The target was a CRISPR-associated protein from Tannerella forsythia.

Target sequence: MLINLSNHPFPEWSERQKKEAWRLFGEVEDWHFPPIDPESTASEIEKLAEDYFQKLAVRIASIPDVAIHLMGEMTFSFALLKKLQESKIDCYASTANRNVNILASGEKVVRFDFVKFRKYG

Starting nanobody, numbered sequentially along its chain: QVQLVESGGGLVQPGGSLRLSCVASGFIISPDILLTLGWFRQAPGKEREGLSLIYINLGGRTSYSDSVKGRFTISRDNAKNTVYLQMNSLKPEDTAVYYCVAITTRGSRREVYWGQGTQVTVSS

Computed backbone of the complex, before any changes:
Amino acid sequence: MLINLSNHPFPEWSERQKKEAWRLFGEVEDWHFPPIDPESTASEIEKLAEDYFQKLAVRIASIPDVAIHLMGEMTFSFALLKKLQESKIDCYASTANRNVNILASGEKVVRFDFVKFRKYG
Amino acid sequence: QVQLVESGGGLVQPGGSLRLSCVASGFIISPDILLTLGWFRQAPGKEREGLSLIYINLGGRTSYSDSVKGRFTISRDNAKNTVYLQMNSLKPEDTAVYYCVAITTRGSRREVYWGQGTQVTVSS
Repeated sequence: MLINLSNHPFPEWSERQKKEAWRLFGEVEDWHFPPIDPESTASEIEKLAEDYFQKLAVRIASIPDVAIHLMGEMTFSFALLKKLQESKIDCYASTANRNVNILASGEKVVRFDFVKFRKYG
Repeated sequence: QVQLVESGGGLVQPGGSLRLSCVASGFIISPDILLTLGWFRQAPGKEREGLSLIYINLGGRTSYSDSVKGRFTISRDNAKNTVYLQMNSLKPEDTAVYYCVAITTRGSRREVYWGQGTQVTVSS
């Protein structure tokens, strides 16, 4: 199972990303990525990361083959990642190709095409 | 070999308290093996729900689900390999079979062991 903790819910994923998630992890469970107040202190972010760690840990405790897809605001994500890795919970991010098309109008259209899940080190 | 034995379940009135115990035996604790103990419950017709964990090798760190945080407390007796769940302010919706769980982690491999369960009934 893959817990998707990102701002990009599973129904919005490309068919390629959905198929790859199924192949590697099986089912995907969406979790709401918390809004991160730009004015929050580091201590407040640490407490929020601890709260999410506790909920995730309890949710996945009985699941032998589980990983976390973690992508979002960097300070919260790093605080949570550290806690998950200390408990030997595998975490991943998605990689994508950045494709740029310039329209006749001069407008720049940027598209991100999913490539793979990459494990955090 | 590996065994988890729960006790302390029963019938209690709403607002009451119970303390569950789980004796964990046959587990090997080493620098290479993380041992986590905890409690789950299953109400009739519902999925098993995780309640609380205690990380034996990580300084006795605890985790709680939102549904029980502030009402339930997990603790351990280091000398007896026993984990407890103190349940306060019990509600009819806490009626379930309560399971002790053990999780062993070596590297990134996880194995999950279940107790037999103990019934808790909260009824007026």

All structures and outcomes described here came from computation, and none was measured in the laboratory.

## Variant 1: Gly107

Asparagine in place of Gly107, in the binder's CDR3, was predicted to improve binding and gave a new lead. Glycine had grazed target Lys88, whereas asparagine made no lasting contact. Neighbouring Ser108, however, gained a hydrogen bond to the target's Lys88 backbone, so the benefit may have come through loop shape.

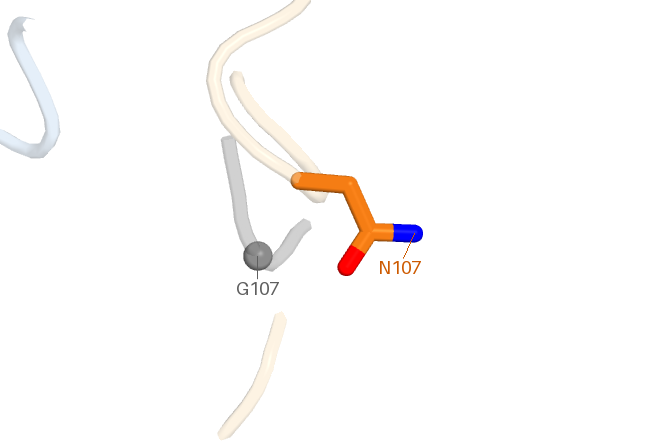
Asparagine (orange) in place of Gly107 (gray), with no target residue (blue in the close-ups) near enough to draw. Each close-up shows one of several predicted models, with close polar atoms joined by dashes; only those that persist from model to model count as bonds in the text.

## Variant 2: Tyr55, Asn57 and Ile103

Phenylalanine in place of Tyr55 and glutamine in place of Asn57 in CDR2, with valine in place of Ile103 in CDR3, ranked far lower than the current lead. Phenylalanine lay against target Phe53 and Ala57, and glutamine brushed target Glu86, but the shorter valine lost most of the packing on target Ala61. Other contacts shifted too, so no single mutation could be blamed.

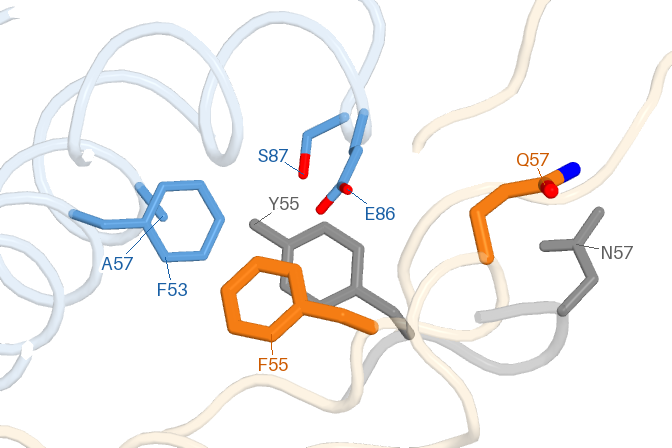
Phenylalanine in place of Tyr55 and glutamine in place of Asn57, with target Phe53, Ala57, Glu86 and Ser87.

## Variant 3: Arg110

With valine in place of Arg110 in CDR3, the nanobody was predicted to bind much more weakly. Arginine had rested against target Ile60 and Pro64, with a main-chain hydrogen bond to the latter. The variant could not be placed reliably, but valine's branched, nonpolar side chain may have suited this stretch of target backbone poorly.

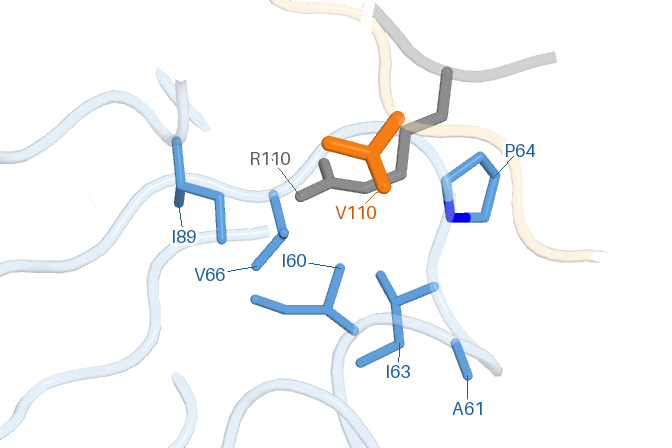
Valine in place of Arg110, near target Ile60, Ala61, Ile63 and Pro64.

## Variant 4: Arg110

Asparagine in place of Arg110 ranked higher and was carried forward. It kept the main-chain bond to target Pro64 and added hydrogen bonds to the backbone of target Ile60, Ala61 and Ile63. A helix ends there, and a short amide plausibly satisfied its exposed backbone groups.

Binder Ser108 exchanged hydrogen bonds to target Lys88 and Asp90 for bonds to the target's Val66 backbone. Binder Pro31 gained a backbone hydrogen bond to target Lys88, while binder Phe40 lost its packing on target Ala61.

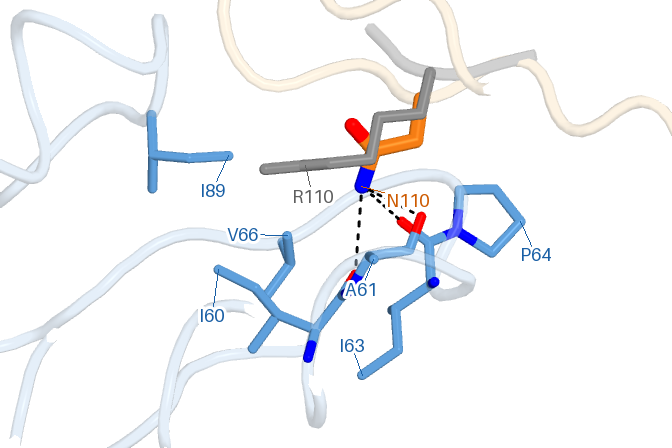
Asparagine in place of Arg110, near target Ile60, Ala61, Ile63 and Pro64.

## Variant 5: Ile28

Threonine in place of Ile28 in CDR1 was predicted to be harmless, but brought no gain and was not kept. Neither side chain made steady contact with the target, which probably explained the indifference.

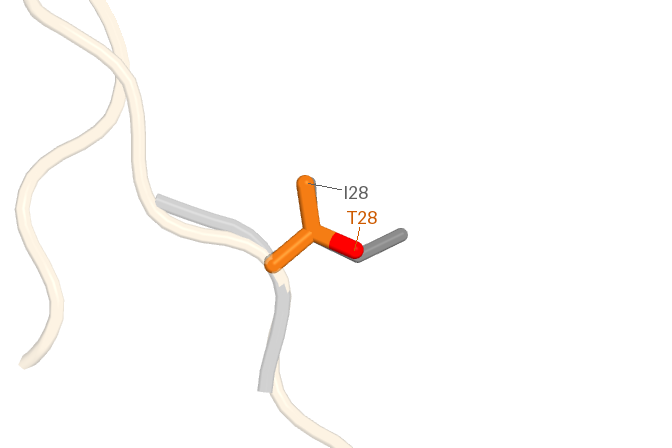
Threonine in place of Ile28, with no target residue close enough to show.

## Variant 6: Leu58, Arg61 and Val112

Asparagine in place of Leu58 and tryptophan in place of Arg61 in CDR2, plus leucine in place of Val112 in CDR3, were predicted to impair binding severely. Arginine had formed a salt bridge with target Glu50 and leaned on target Phe53; tryptophan merely skimmed Glu50. Leu112 lost valine's packing on target Ser62, and position 58 stayed peripheral. The salt bridge from framework Lys69 to target Asp51 also disappeared. Lost charge pairing was a plausible cause, though this variant did not isolate it.

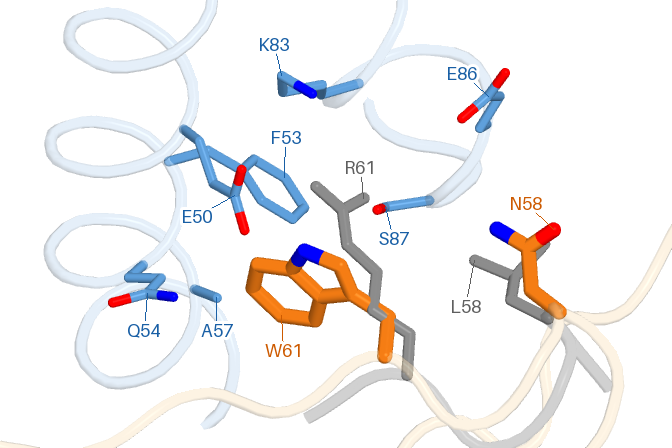
Tryptophan in place of Arg61 and asparagine in place of Leu58, with target Glu50, Phe53, Glu86 and Ser87.

## Variant 7: Ile33, Tyr55 and Thr104

A variant with threonine in place of Ile33 (CDR1), phenylalanine in place of Tyr55 (CDR2) and phenylalanine in place of Thr104 (CDR3) was predicted to bind more tightly, and became the current lead. Positions 33 and 104 had no persistent target contact before or after, and either ring at 55 sat against target Phe53. Binder Pro31 and Tyr64 each lost a backbone hydrogen bond. The contacts did not explain the gain, and the credit belonged to the mutations as a set.

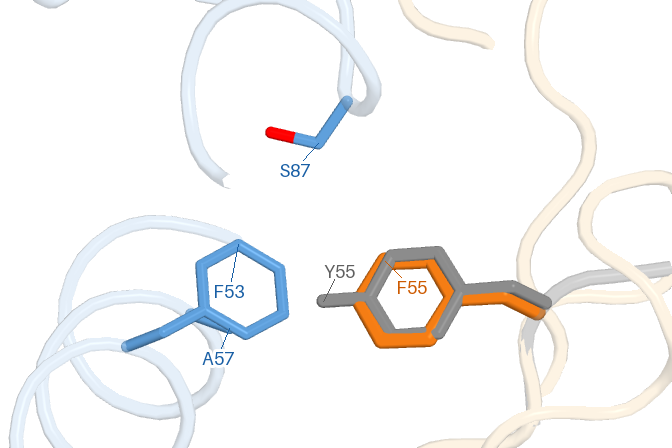
Phenylalanine in place of Tyr55, beside target Phe53, Ala57 and Ser87.

## Variant 8: Arg61

Tyrosine in place of Arg61 was predicted to be very harmful. It still lay against target Phe53 and hydrogen-bonded to target Glu50, and it removed a positive charge from beside target Lys83. Being neutral, however, it could not form the salt bridge to Glu50, which apparently mattered more.

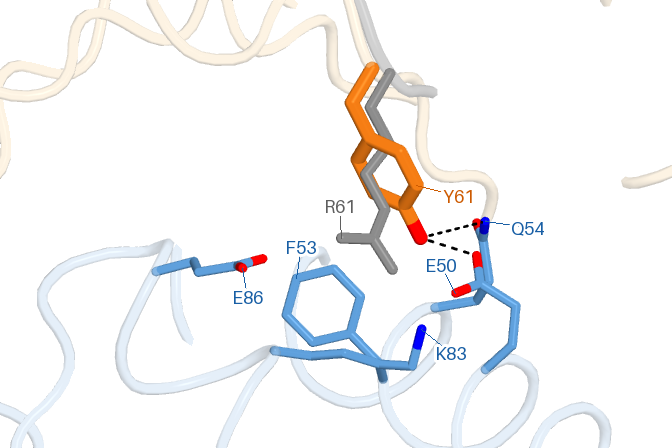
Tyrosine in place of Arg61, with target Glu50, Phe53 and Lys83.

## Variant 9: Arg61

Lysine in place of Arg61 ranked about level with the current lead, which kept its arginine. Lysine reproduced both the salt bridge to target Glu50 and the packing against target Phe53. Set beside the tyrosine result, this suggested that the position needed a positive charge on a long, flexible side chain.

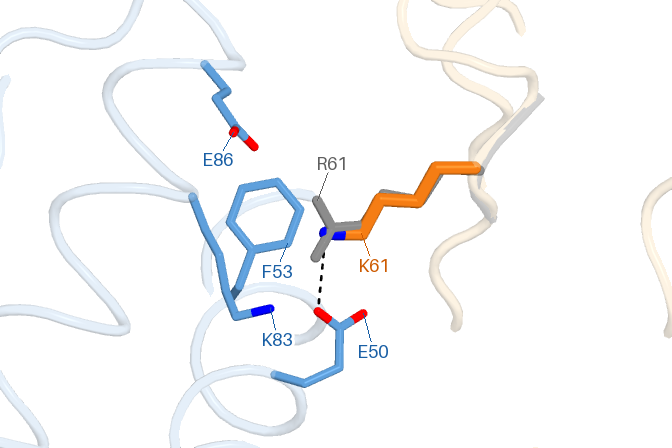
Lysine in place of Arg61, with target Glu50, Phe53, Lys83 and Glu86.

## Variant 10: Ser108

Lysine in place of Ser108 in CDR3 was predicted to impair binding greatly. In the current lead, serine made hydrogen bonds with the backbone of target Val66, Lys88 and Asp90. Lysine gained a salt bridge to Asp90 but lost this network, and binder Thr105 no longer packed against target Lys88. One charge pair seemed a poor exchange for the close fit of a small residue.

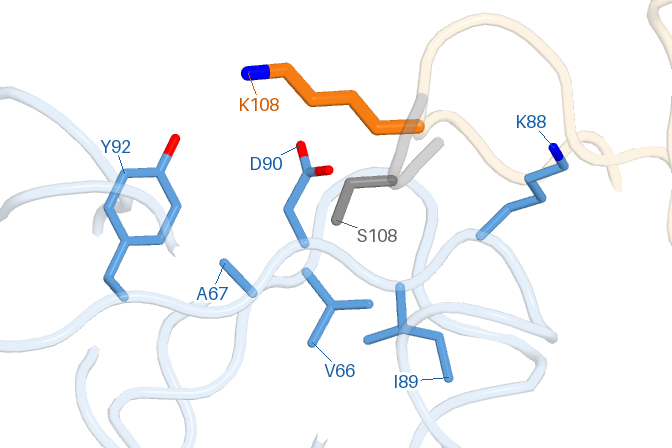
Lysine in place of Ser108, among target Val66, Lys88 and Asp90.

## Variant 11: Thr105

Alanine in place of Thr105 in CDR3 ranked far lower. Threonine had nestled against target Lys88, and the smaller alanine may have been unable to maintain that contact. No dependable model of the complex emerged to confirm this.

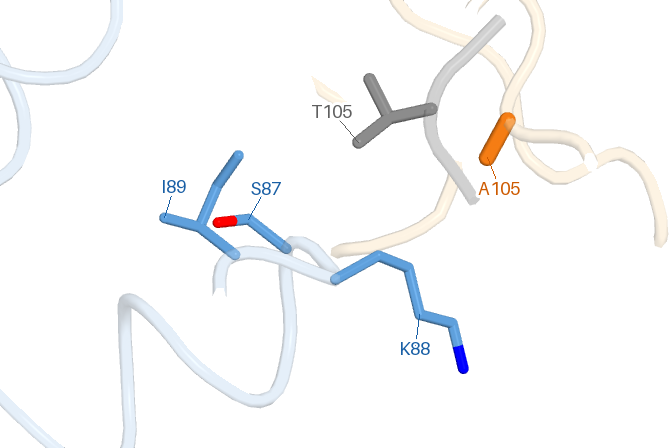
Alanine in place of Thr105, overlaid on the earlier design's pose, with target Ser87, Lys88 and Ile89.

## Variant 12: Thr105

With asparagine in place of Thr105, the nanobody was predicted to bind far more weakly. Its position on the target was again uncertain. Since neither a smaller residue nor another polar one would serve, threonine's branched shape or its hydroxyl probably mattered beside target Lys88.

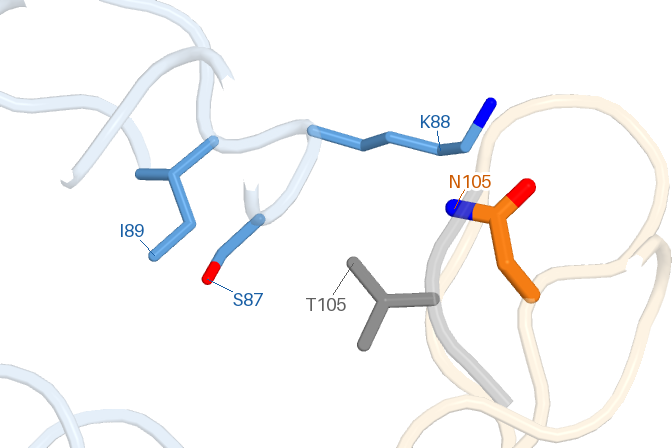
Asparagine in place of Thr105, with target Ser87, Lys88 and Ile89.

## Variant 13: Arg109

Tyrosine in place of Arg109 in CDR3 was predicted to leave binding essentially unchanged and was not adopted. A salt bridge with target Asp65 gave way to packing against target Pro64 and Asp65. Unlike the charge at binder position 61, this one appeared replaceable by an aromatic contact.

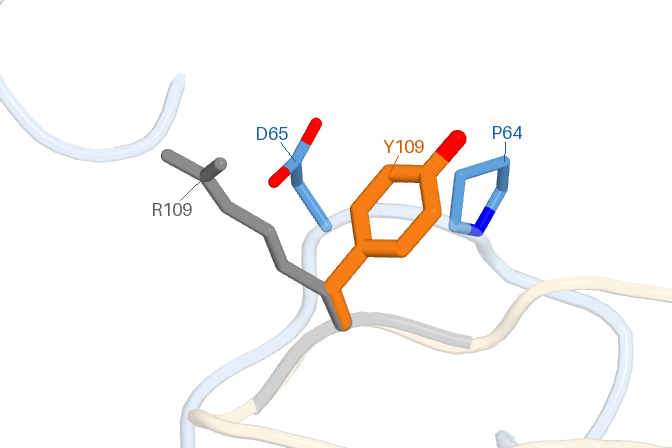
Tyrosine in place of Arg109, beside target Pro64 and Asp65.

## Variant 14: Phe55, Ile103 and Ser108

Leucine in place of Phe55, leucine in place of Ile103 and threonine in place of Ser108 were together predicted to be highly harmful. The original residues had, respectively, contacted target Phe53, contacted target Ala61 and hydrogen-bonded to the target backbone. Each mutation was chemically modest, but all altered shape at a contact site. Their separate effects were unknown, and the variant had no trustworthy binding pose.

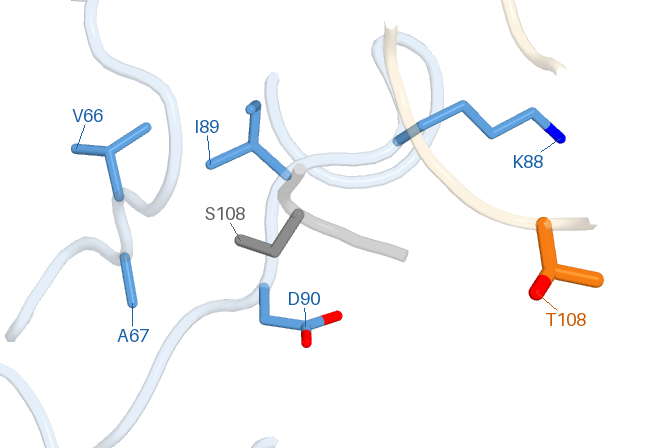
Threonine in place of Ser108, superimposed on the earlier design's pose, with target Val66, Lys88 and Asp90.

## Variant 15: Leu58, Asn107 and Arg109

Combining lysine in place of Leu58, valine in place of Asn107 and glycine in place of Arg109 gave a variant that ranked much lower. Leu58 had lightly touched target Glu86 and Ser87, and Asn107 had grazed target Lys88 and Asp90. Glycine removed the side chain paired with target Asp65 and may have loosened CDR3. The new contacts could not be modelled with confidence, so the cause remained open.

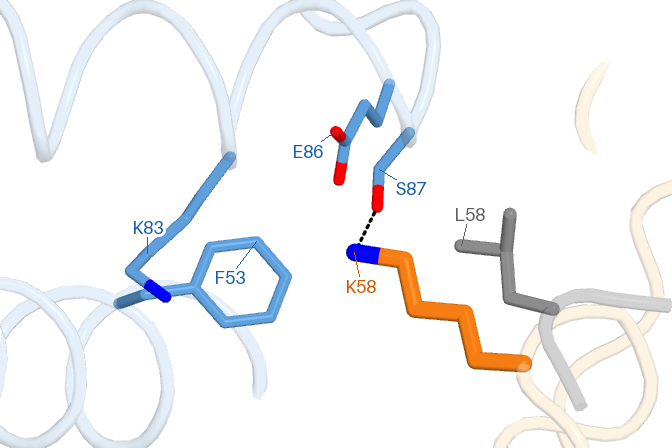
Lysine in place of Leu58, near target Phe53, Lys83, Glu86 and Ser87.

## Variant 16: Pro31

Aspartate in place of Pro31 in CDR1 was predicted to impair binding sharply. Proline's faint contact with target Lys88 hardly accounted for this, and the variant yielded no reliable pose. Proline's rigid ring may have been holding the loop in shape.

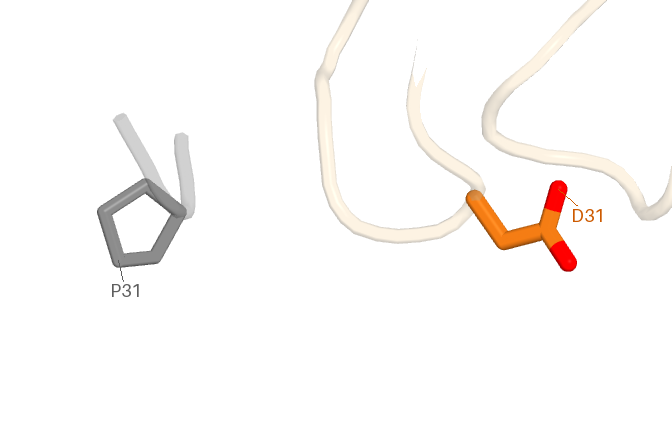
Aspartate in place of Pro31, laid onto the earlier design's pose, with no target residue near enough to draw.

## The final design and what the target favored

Variant 7 was the best design overall and ranked far higher than the start. It carried threonine in place of Ile33, phenylalanine in place of both Tyr55 and Thr104, and asparagine in place of both Gly107 and Arg110.

Final sequence: QVQLVESGGGLVQPGGSLRLSCVASGFIISPDTLLTLGWFRQAPGKEREGLSLIFINLGGRTSYSDSVKGRFTISRDNAKNTVYLQMNSLKPEDTAVYYCVAIFTRNSRNEVYWGQGTQVTVSS

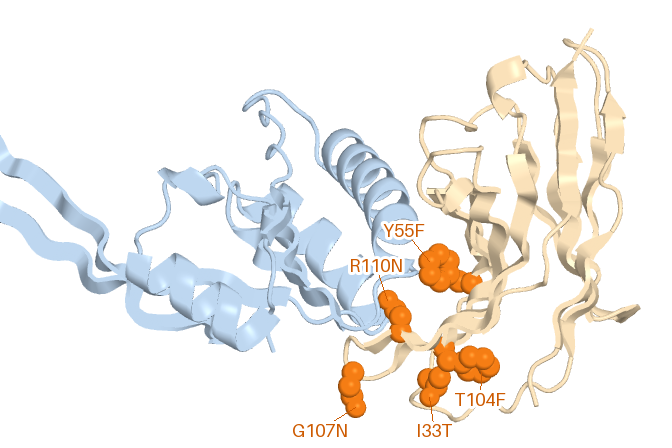
The whole final complex, with the target pale blue, the binder pale orange and the side chains that differ from the start as orange spheres.

The predictions favored a CDR3 that met the target's backbone with compact polar residues: serine at 108 for target Val66, Lys88 and Asp90, and asparagine at 110 for target Ile60 to Pro64. They also favored threonine at 105 against target Lys88, and arginine or lysine at binder position 61 opposite target Glu50. Binder positions 28 and 109 tolerated threonine and tyrosine, respectively.

The best model retained an aromatic ring at binder position 55 against target Phe53, and hydrophobic binder residues Phe40, Leu53 and Ile103 around target Ala61. Binder Val112 and Trp114 met target Ser62, and binder Lys69 paired with target Asp51, although none of these contacts was tested alone.

The predictions argued against neutralizing binder position 61, placing a long side chain at 108 or valine at 110, and giving up Thr105 or Pro31. They favored keeping Asn107 and the trio of Thr33, Phe55 and Phe104, even though direct contacts revealed little about why these helped.